User: The target is an Arabidopsis Bet v I/Major latex protein domain-containing protein: MHVSKATRYIQGCDLLEGEWGKVGSILLWKLTFDGEPRVSKDRIEGIDVEKNVIQWRVLEGPLKKEYKSFLKTMKVSPKKGGTGSVVKWNMKYERIDEKVVHPERLLKFFVQVITEVDQYLLSED
The starting nanobody is: QVQLQESGGGLVQAGGSLRLSCAASGRTSDVKIYGWFRQAPGKEREFVAAVIWAVGSTYNADSVKGRFTISRDNAKNTVSLQMNSLKPEDTAVYYCAAKEDYDSYTKGYAYWGQGTQVTVSS

Here is the predicted structure of the unmutated complex.
Amino acid sequence: MHVSKATRYIQGCDLLEGEWGKVGSILLWKLTFDGEPRVSKDRIEGIDVEKNVIQWRVLEGPLKKEYKSFLKTMKVSPKKGGTGSVVKWNMKYERIDEKVVHPERLLKFFVQVITEVDQYLLSED
Amino acid sequence: QVQLQESGGGLVQAGGSLRLSCAASGRTSDVKIYGWFRQAPGKEREFVAAVIWAVGSTYNADSVKGRFTISRDNAKNTVSLQMNSLKPEDTAVYYCAAKEDYDSYTKGYAYWGQGTQVTVSS
């Protein structure tokens, strides 16, 4: 996973425990969200290499102030009839109470992050 | 409780360098992030730089990028701020700070040192 390449939205990803690319590993994501530098501690909870699916659970970070649980699933598929890929995000979460909004802005952020990484990789020599 | 003690401040000419140090003691095992802040006379305290203790990764405020470097020393339980290419506007009291969570580099610091004066003359 090479999302640690420099972009305006991702400052890096560090391995805190375990091994890169293995279920159970704990990562520190360093992100800029809404112009603010954030750190999220996530555990890899699922990897399906045949279906190109990876799943992370948030353990610590800003989201834990609003959500009792937050699970992120990403699936990558080939784009039909062309080059490139389709990235699908799914978020499974439990709010701490009903006043907490659904995370639509967070979903848009992850779409922006994937778009930025894709453009960066295409521009490298 | 975490106790933080800064040292290394002083008077320096513009263009010069200083290295600040912060010694941490007490219940430091729960600290996740250390930071440096500064406060100039008549201004609000502002974030300068932070380091994630477990992995050594850093984040700098835009105003000091390329000039200041935060670092840690696991063996000495210290955090340092190397300040190069100093400008008169860097004149301030510099504070070491610590926090026990990963939510933000710039906010939520619970422990603060007493500060060390840095004065940059033209």
How does it sit?

Advisor: In the binder's CDR2, Ile52, Val55, Ser57 and Tyr59 cover target strand residues Asp14, Lys30, Pro37 and Val39. CDR3 lays Tyr102 and Tyr105 against the strands and forms salt bridges to target Glu36 and Lys65. Numbering runs sequentially along each chain. Every structure and binding effect here is computed, not measured.

User: The first trial changes binder aspartate 103 to glutamate. What happens?

Advisor: Asp103 rests against target Pro62 and pairs with Lys65. The substitution is computed to be strongly unfavorable, with no reliable binding geometry. Since the charge is preserved, the extra length probably fits poorly.

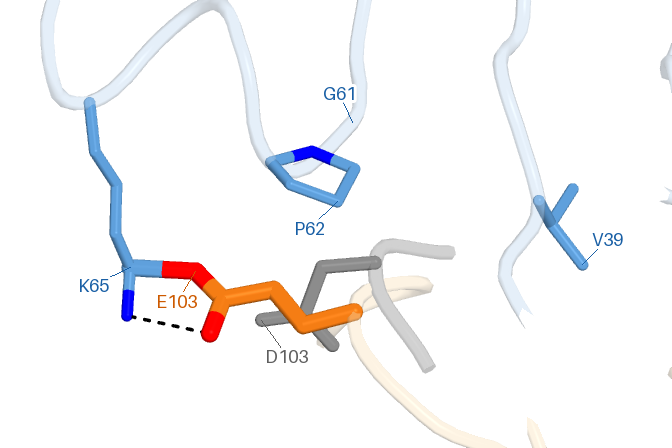
Aspartate 103 (gray) to glutamate (orange), with target residues including Pro62 and Lys65 in blue. Each close-up shows one of several predicted models, with close polar atoms joined by dashes; only those that persist from model to model count as bonds in the text.

User: What about binder alanine 54 to leucine?

Advisor: Ala54, in CDR2, grazes target Leu16. The variant ranks far lower than the starting design and cannot be placed confidently. There may be too little room for leucine.

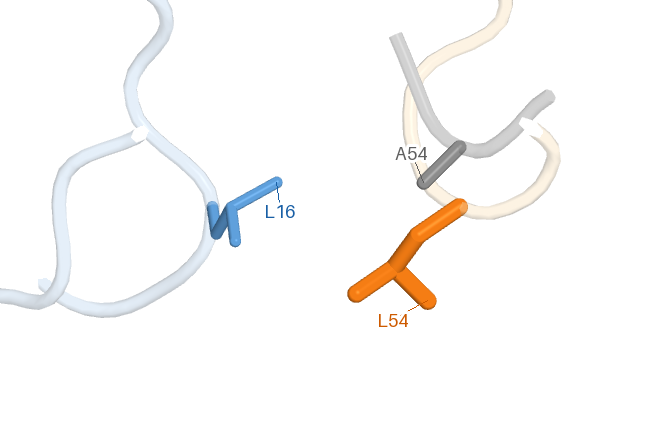
Alanine 54 to leucine, beside target Leu16.

User: And binder tyrosine 105 to leucine?

Advisor: Tyr105 lies against target Lys30, Pro37 and Val39. This variant is predicted to bind more tightly and becomes the current lead. Leu105 still touches Pro37 and Val39, and adds a backbone hydrogen bond with Pro37. Target Lys30 switches its hydrogen bond from binder Ser57 to the backbone of Thr58. The smaller hydrophobic side chain may let CDR3 settle closer.

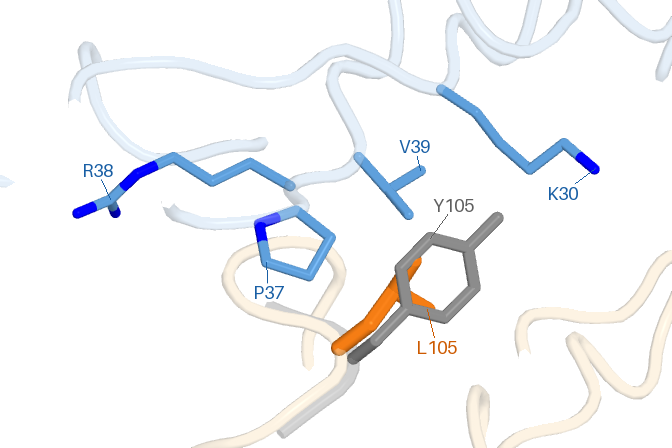
Tyrosine 105 to leucine, with target Lys30, Pro37 and Val39.

User: How about binder isoleucine 52 to glutamine, tyrosine 59 to isoleucine and tyrosine 102 to serine?

Advisor: Ile52 contacts target Lys30 and Val39, Tyr59 meets Pro37, and Tyr102 spans Leu28, Val39, Lys41 and Glu60. The combination ranks far lower than the current lead, with no dependable pose. Lost hydrophobic packing is plausible, though no substitution is isolated.

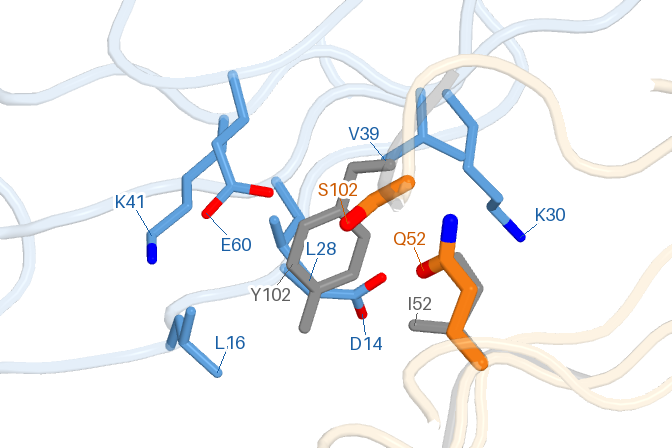
Tyrosine 102 to serine and isoleucine 52 to glutamine, overlaid on the earlier pose near target Leu28 and Val39.

User: What of binder valine 55 to glutamate, serine 104 to valine and lysine 107 to tryptophan?

Advisor: Val55 touches target Asp14 and Leu28. In CDR3, Ser104 skims target Glu36 through Arg38, and Lys107 pairs with Glu36. The variant is predicted to bind much more weakly, and its placement is uncertain. An acid near Asp14 and the removed salt bridge could both contribute.

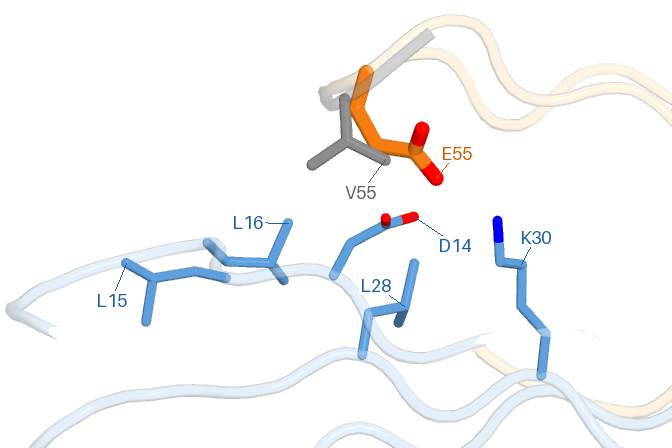
Valine 55 to glutamate, near target Asp14 and Leu28.

User: And binder threonine 58 to aspartate, tyrosine 59 to leucine and leucine 105 to proline?

Advisor: Thr58's backbone bonds to target Lys30, while Tyr59 and Leu105 both meet Pro37. This set is computed to be unfavorable. Leu59 and Pro105 still touch Pro37, but Asp58 hardly reaches Lys30, and backbone bonds to target Pro37 and Val39 vanish. Proline's missing amide hydrogen may be partly responsible.

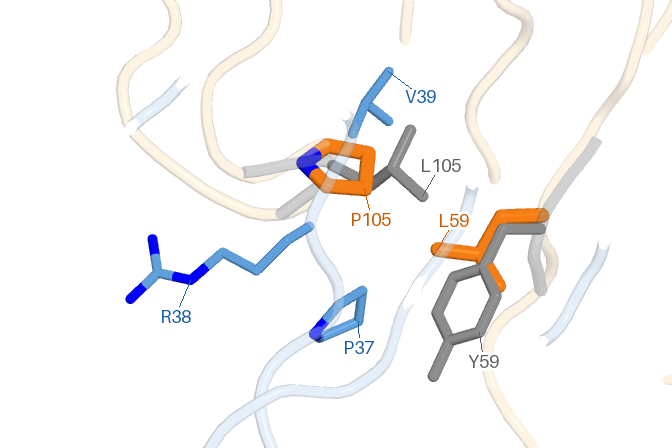
Leucine 105 to proline and tyrosine 59 to leucine, along target Pro37 through Val39.

User: What if binder serine 57, threonine 58 and leucine 105 all change to aspartate?

Advisor: They hydrogen-bond to target Asp14, Lys30 and Pro37, respectively. The result ranks far lower, and no convincing complex emerges. Asp57 might repel target Asp14, and Asp105 would bring charge onto a hydrophobic patch.

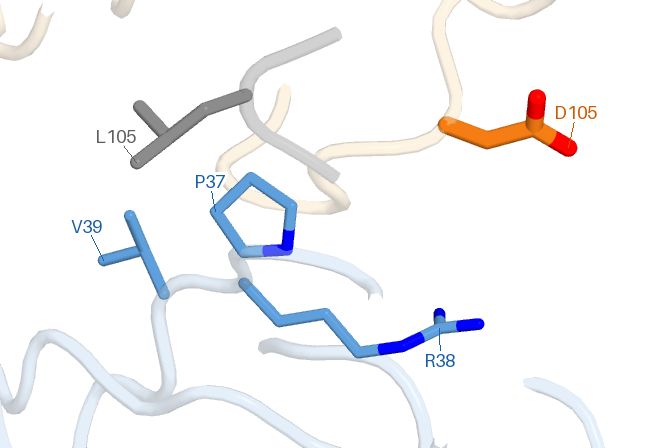
Leucine 105 to aspartate, overlaid on the earlier pose beside target Pro37 through Val39.

User: What does binder isoleucine 52 to alanine do?

Advisor: Ile52 leans on target Lys30 and Val39. With alanine, the nanobody is predicted to bind more weakly. Ala52 makes no lasting contact, presumably because a methyl group cannot reach.

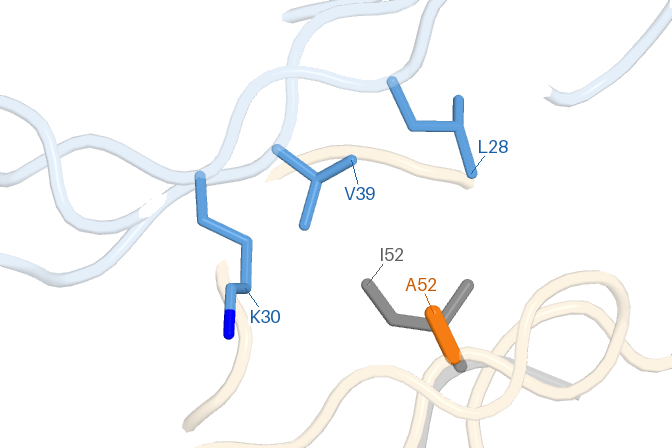
Isoleucine 52 to alanine, with target Leu28, Lys30 and Val39.

User: How about binder isoleucine 52 to leucine, threonine 58 to aspartate and glutamate 100 to aspartate?

Advisor: Ile52 meets target Lys30 and Val39, Thr58 bonds to Lys30, and Glu100 in CDR3 has no consistent partner. The trio is computed to be favorable, and all three enter the current lead. Leu52 additionally reaches target Leu28, Asp58 keeps the backbone bond, and Asp100 stays unengaged. Binder Leu105 now touches Lys30 too. Fuller packing may explain the gain, but no single substitution can be credited.

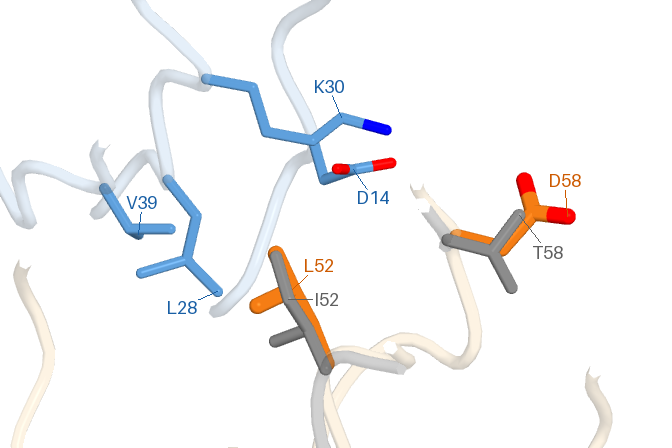
Isoleucine 52 to leucine and threonine 58 to aspartate, near target Leu28, Lys30 and Val39.

User: And binder serine 57 to aspartate, tyrosine 102 to phenylalanine and leucine 105 to tyrosine?

Advisor: Ser57 bonds to target Asp14, Tyr102 covers Leu28, Val39, Lys41 and Glu60, and Leu105 meets Lys30, Pro37 and Val39. This variant ranks far lower and lacks a trustworthy pose. Repulsion from Asp14 and renewed bulk at 105 are possible causes, while phenylalanine's own effect is unknown.

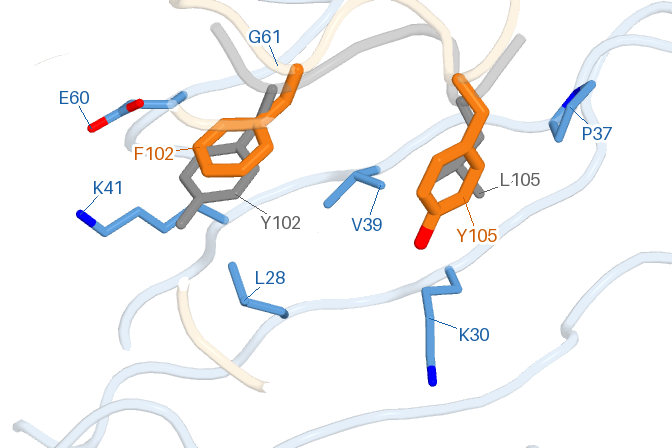
Tyrosine 102 to phenylalanine and leucine 105 to tyrosine, with target Pro37, Val39 and Lys41.

User: What about binder lysine 107 to arginine?

Advisor: Lys107 forms a salt bridge with target Glu36. The variant ranks about the same, so lysine stays. Arginine makes the same bridge, suggesting that either positive side chain serves.

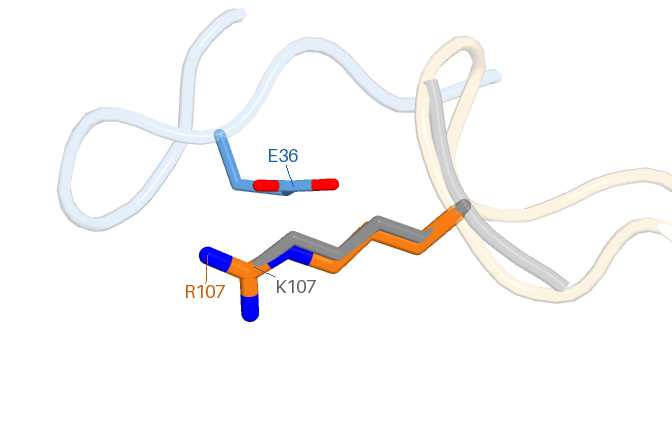
Lysine 107 to arginine, beside target Glu36.

User: And binder lysine 99 to arginine?

Advisor: Lys99, in CDR3, has no stable target contact. The variant is predicted to bind more tightly and becomes the current lead. Arg99 sits near the similarly charged target Lys65, and binder Thr106 loses a hydrogen bond to target Glu36. These contacts do not explain the gain.

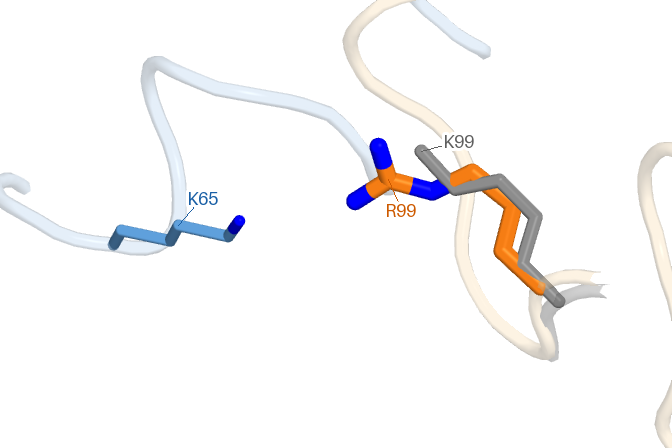
Lysine 99 to arginine, near target Lys65.

User: How does binder leucine 105 to valine fare?

Advisor: Leu105 nestles against target Lys30, Pro37 and Val39. Valine is computed to be unfavorable. It keeps the packing and backbone bond with Pro37 but seems too short for the other two. Binder Leu52 also loses target Leu28, and Asp58 its bond to Lys30.

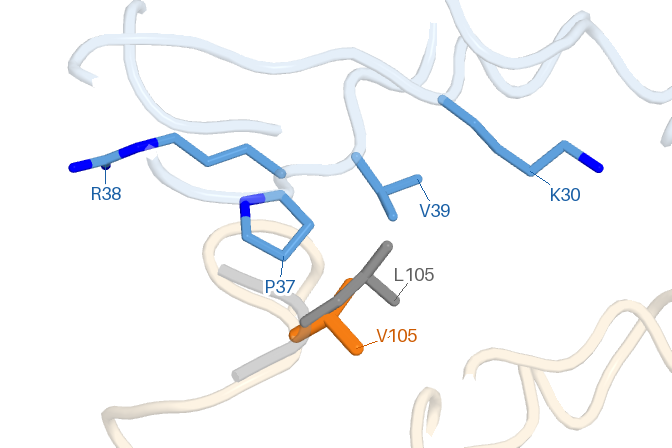
Leucine 105 to valine, with target Lys30, Pro37 and Val39.

User: What does binder lysine 107 to arginine do with Arg99 present?

Advisor: Lys107 still pairs with target Glu36. Predicted binding is essentially unchanged, and the current lead stands. Arginine again preserves the salt bridge.

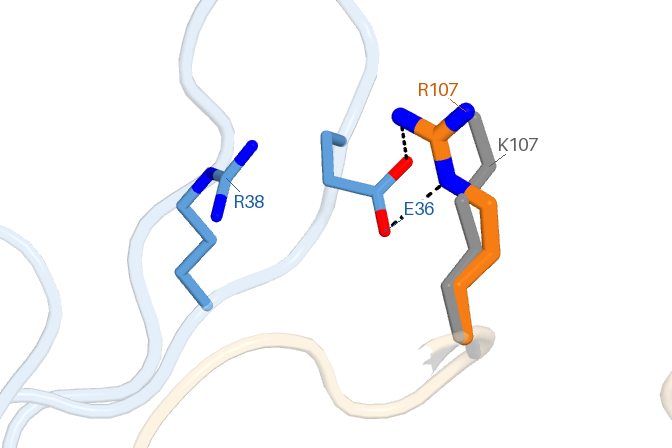
Lysine 107 to arginine, with target Glu36 and Arg38.

User: And binder lysine 32 to glutamine, alanine 54 to serine and aspartate 58 to tyrosine?

Advisor: Lys32, in CDR1, brushes target Glu60, Ala54 grazes Leu16, and Asp58's backbone bonds to Lys30. The combination ranks lower. Ser54 and Tyr58 retain those contacts, but Gln32 disengages. Binder Leu105 loses target Lys30, while Tyr102 gains a backbone bond to Gly61. These mixed shifts identify no clear cause.

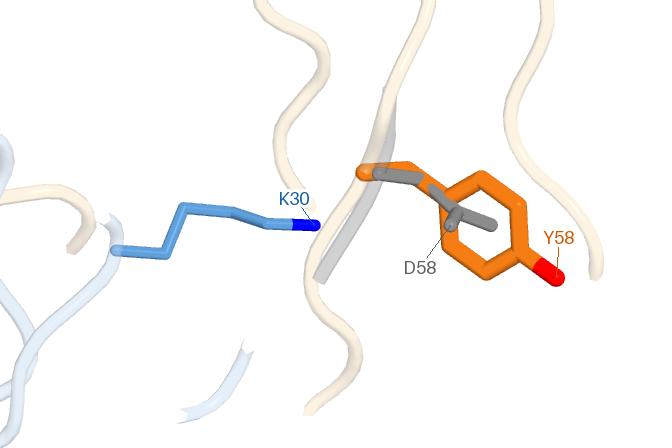
Aspartate 58 to tyrosine, beside target Lys30.

User: Which design ranks highest overall?

Advisor: The one carrying Leu52, Asp58, Arg99, Asp100 and Leu105, which has a confidently modelled interface and is predicted to bind far more tightly than the start: QVQLQESGGGLVQAGGSLRLSCAASGRTSDVKIYGWFRQAPGKEREFVAAVLWAVGSDYNADSVKGRFTISRDNAKNTVSLQMNSLKPEDTAVYYCAARDDYDSLTKGYAYWGQGTQVTVSS

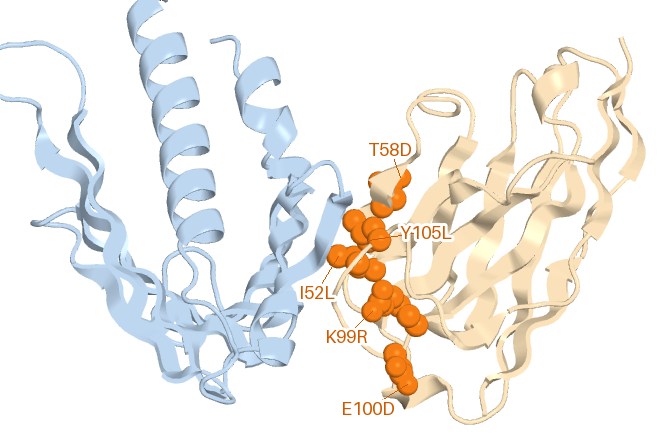
The final complex, with the target pale blue, the binder pale orange and substituted side chains as orange spheres.

User: What does this target want from a binder?

Advisor: The predictions favor well-sized hydrophobic side chains over target Leu28, Lys30, Pro37 and Val39. At binder position 105, leucine outranks both tyrosine and valine. Position 52 suits leucine or isoleucine, with alanine apparently too small. Binder Val55, Tyr59 and Tyr102 extend this packing, though they are only varied in combinations.

Around that core, the favored design has binder Ser57 bonding to target Asp14 and Lys30, Asp101 pairing with Lys65, Asp103 bridging Arg38 and Lys65, and a positive residue at 107 facing Glu36. Backbone bonds from binder positions 58, 103 and 105 hold the loops against the strands. Arginine is favored at 99 for unclear reasons.

The predictions argue against glutamate at binder position 103 and leucine at 54. Less certainly, they discourage acids facing target Asp14, and proline or aspartate at binder position 105.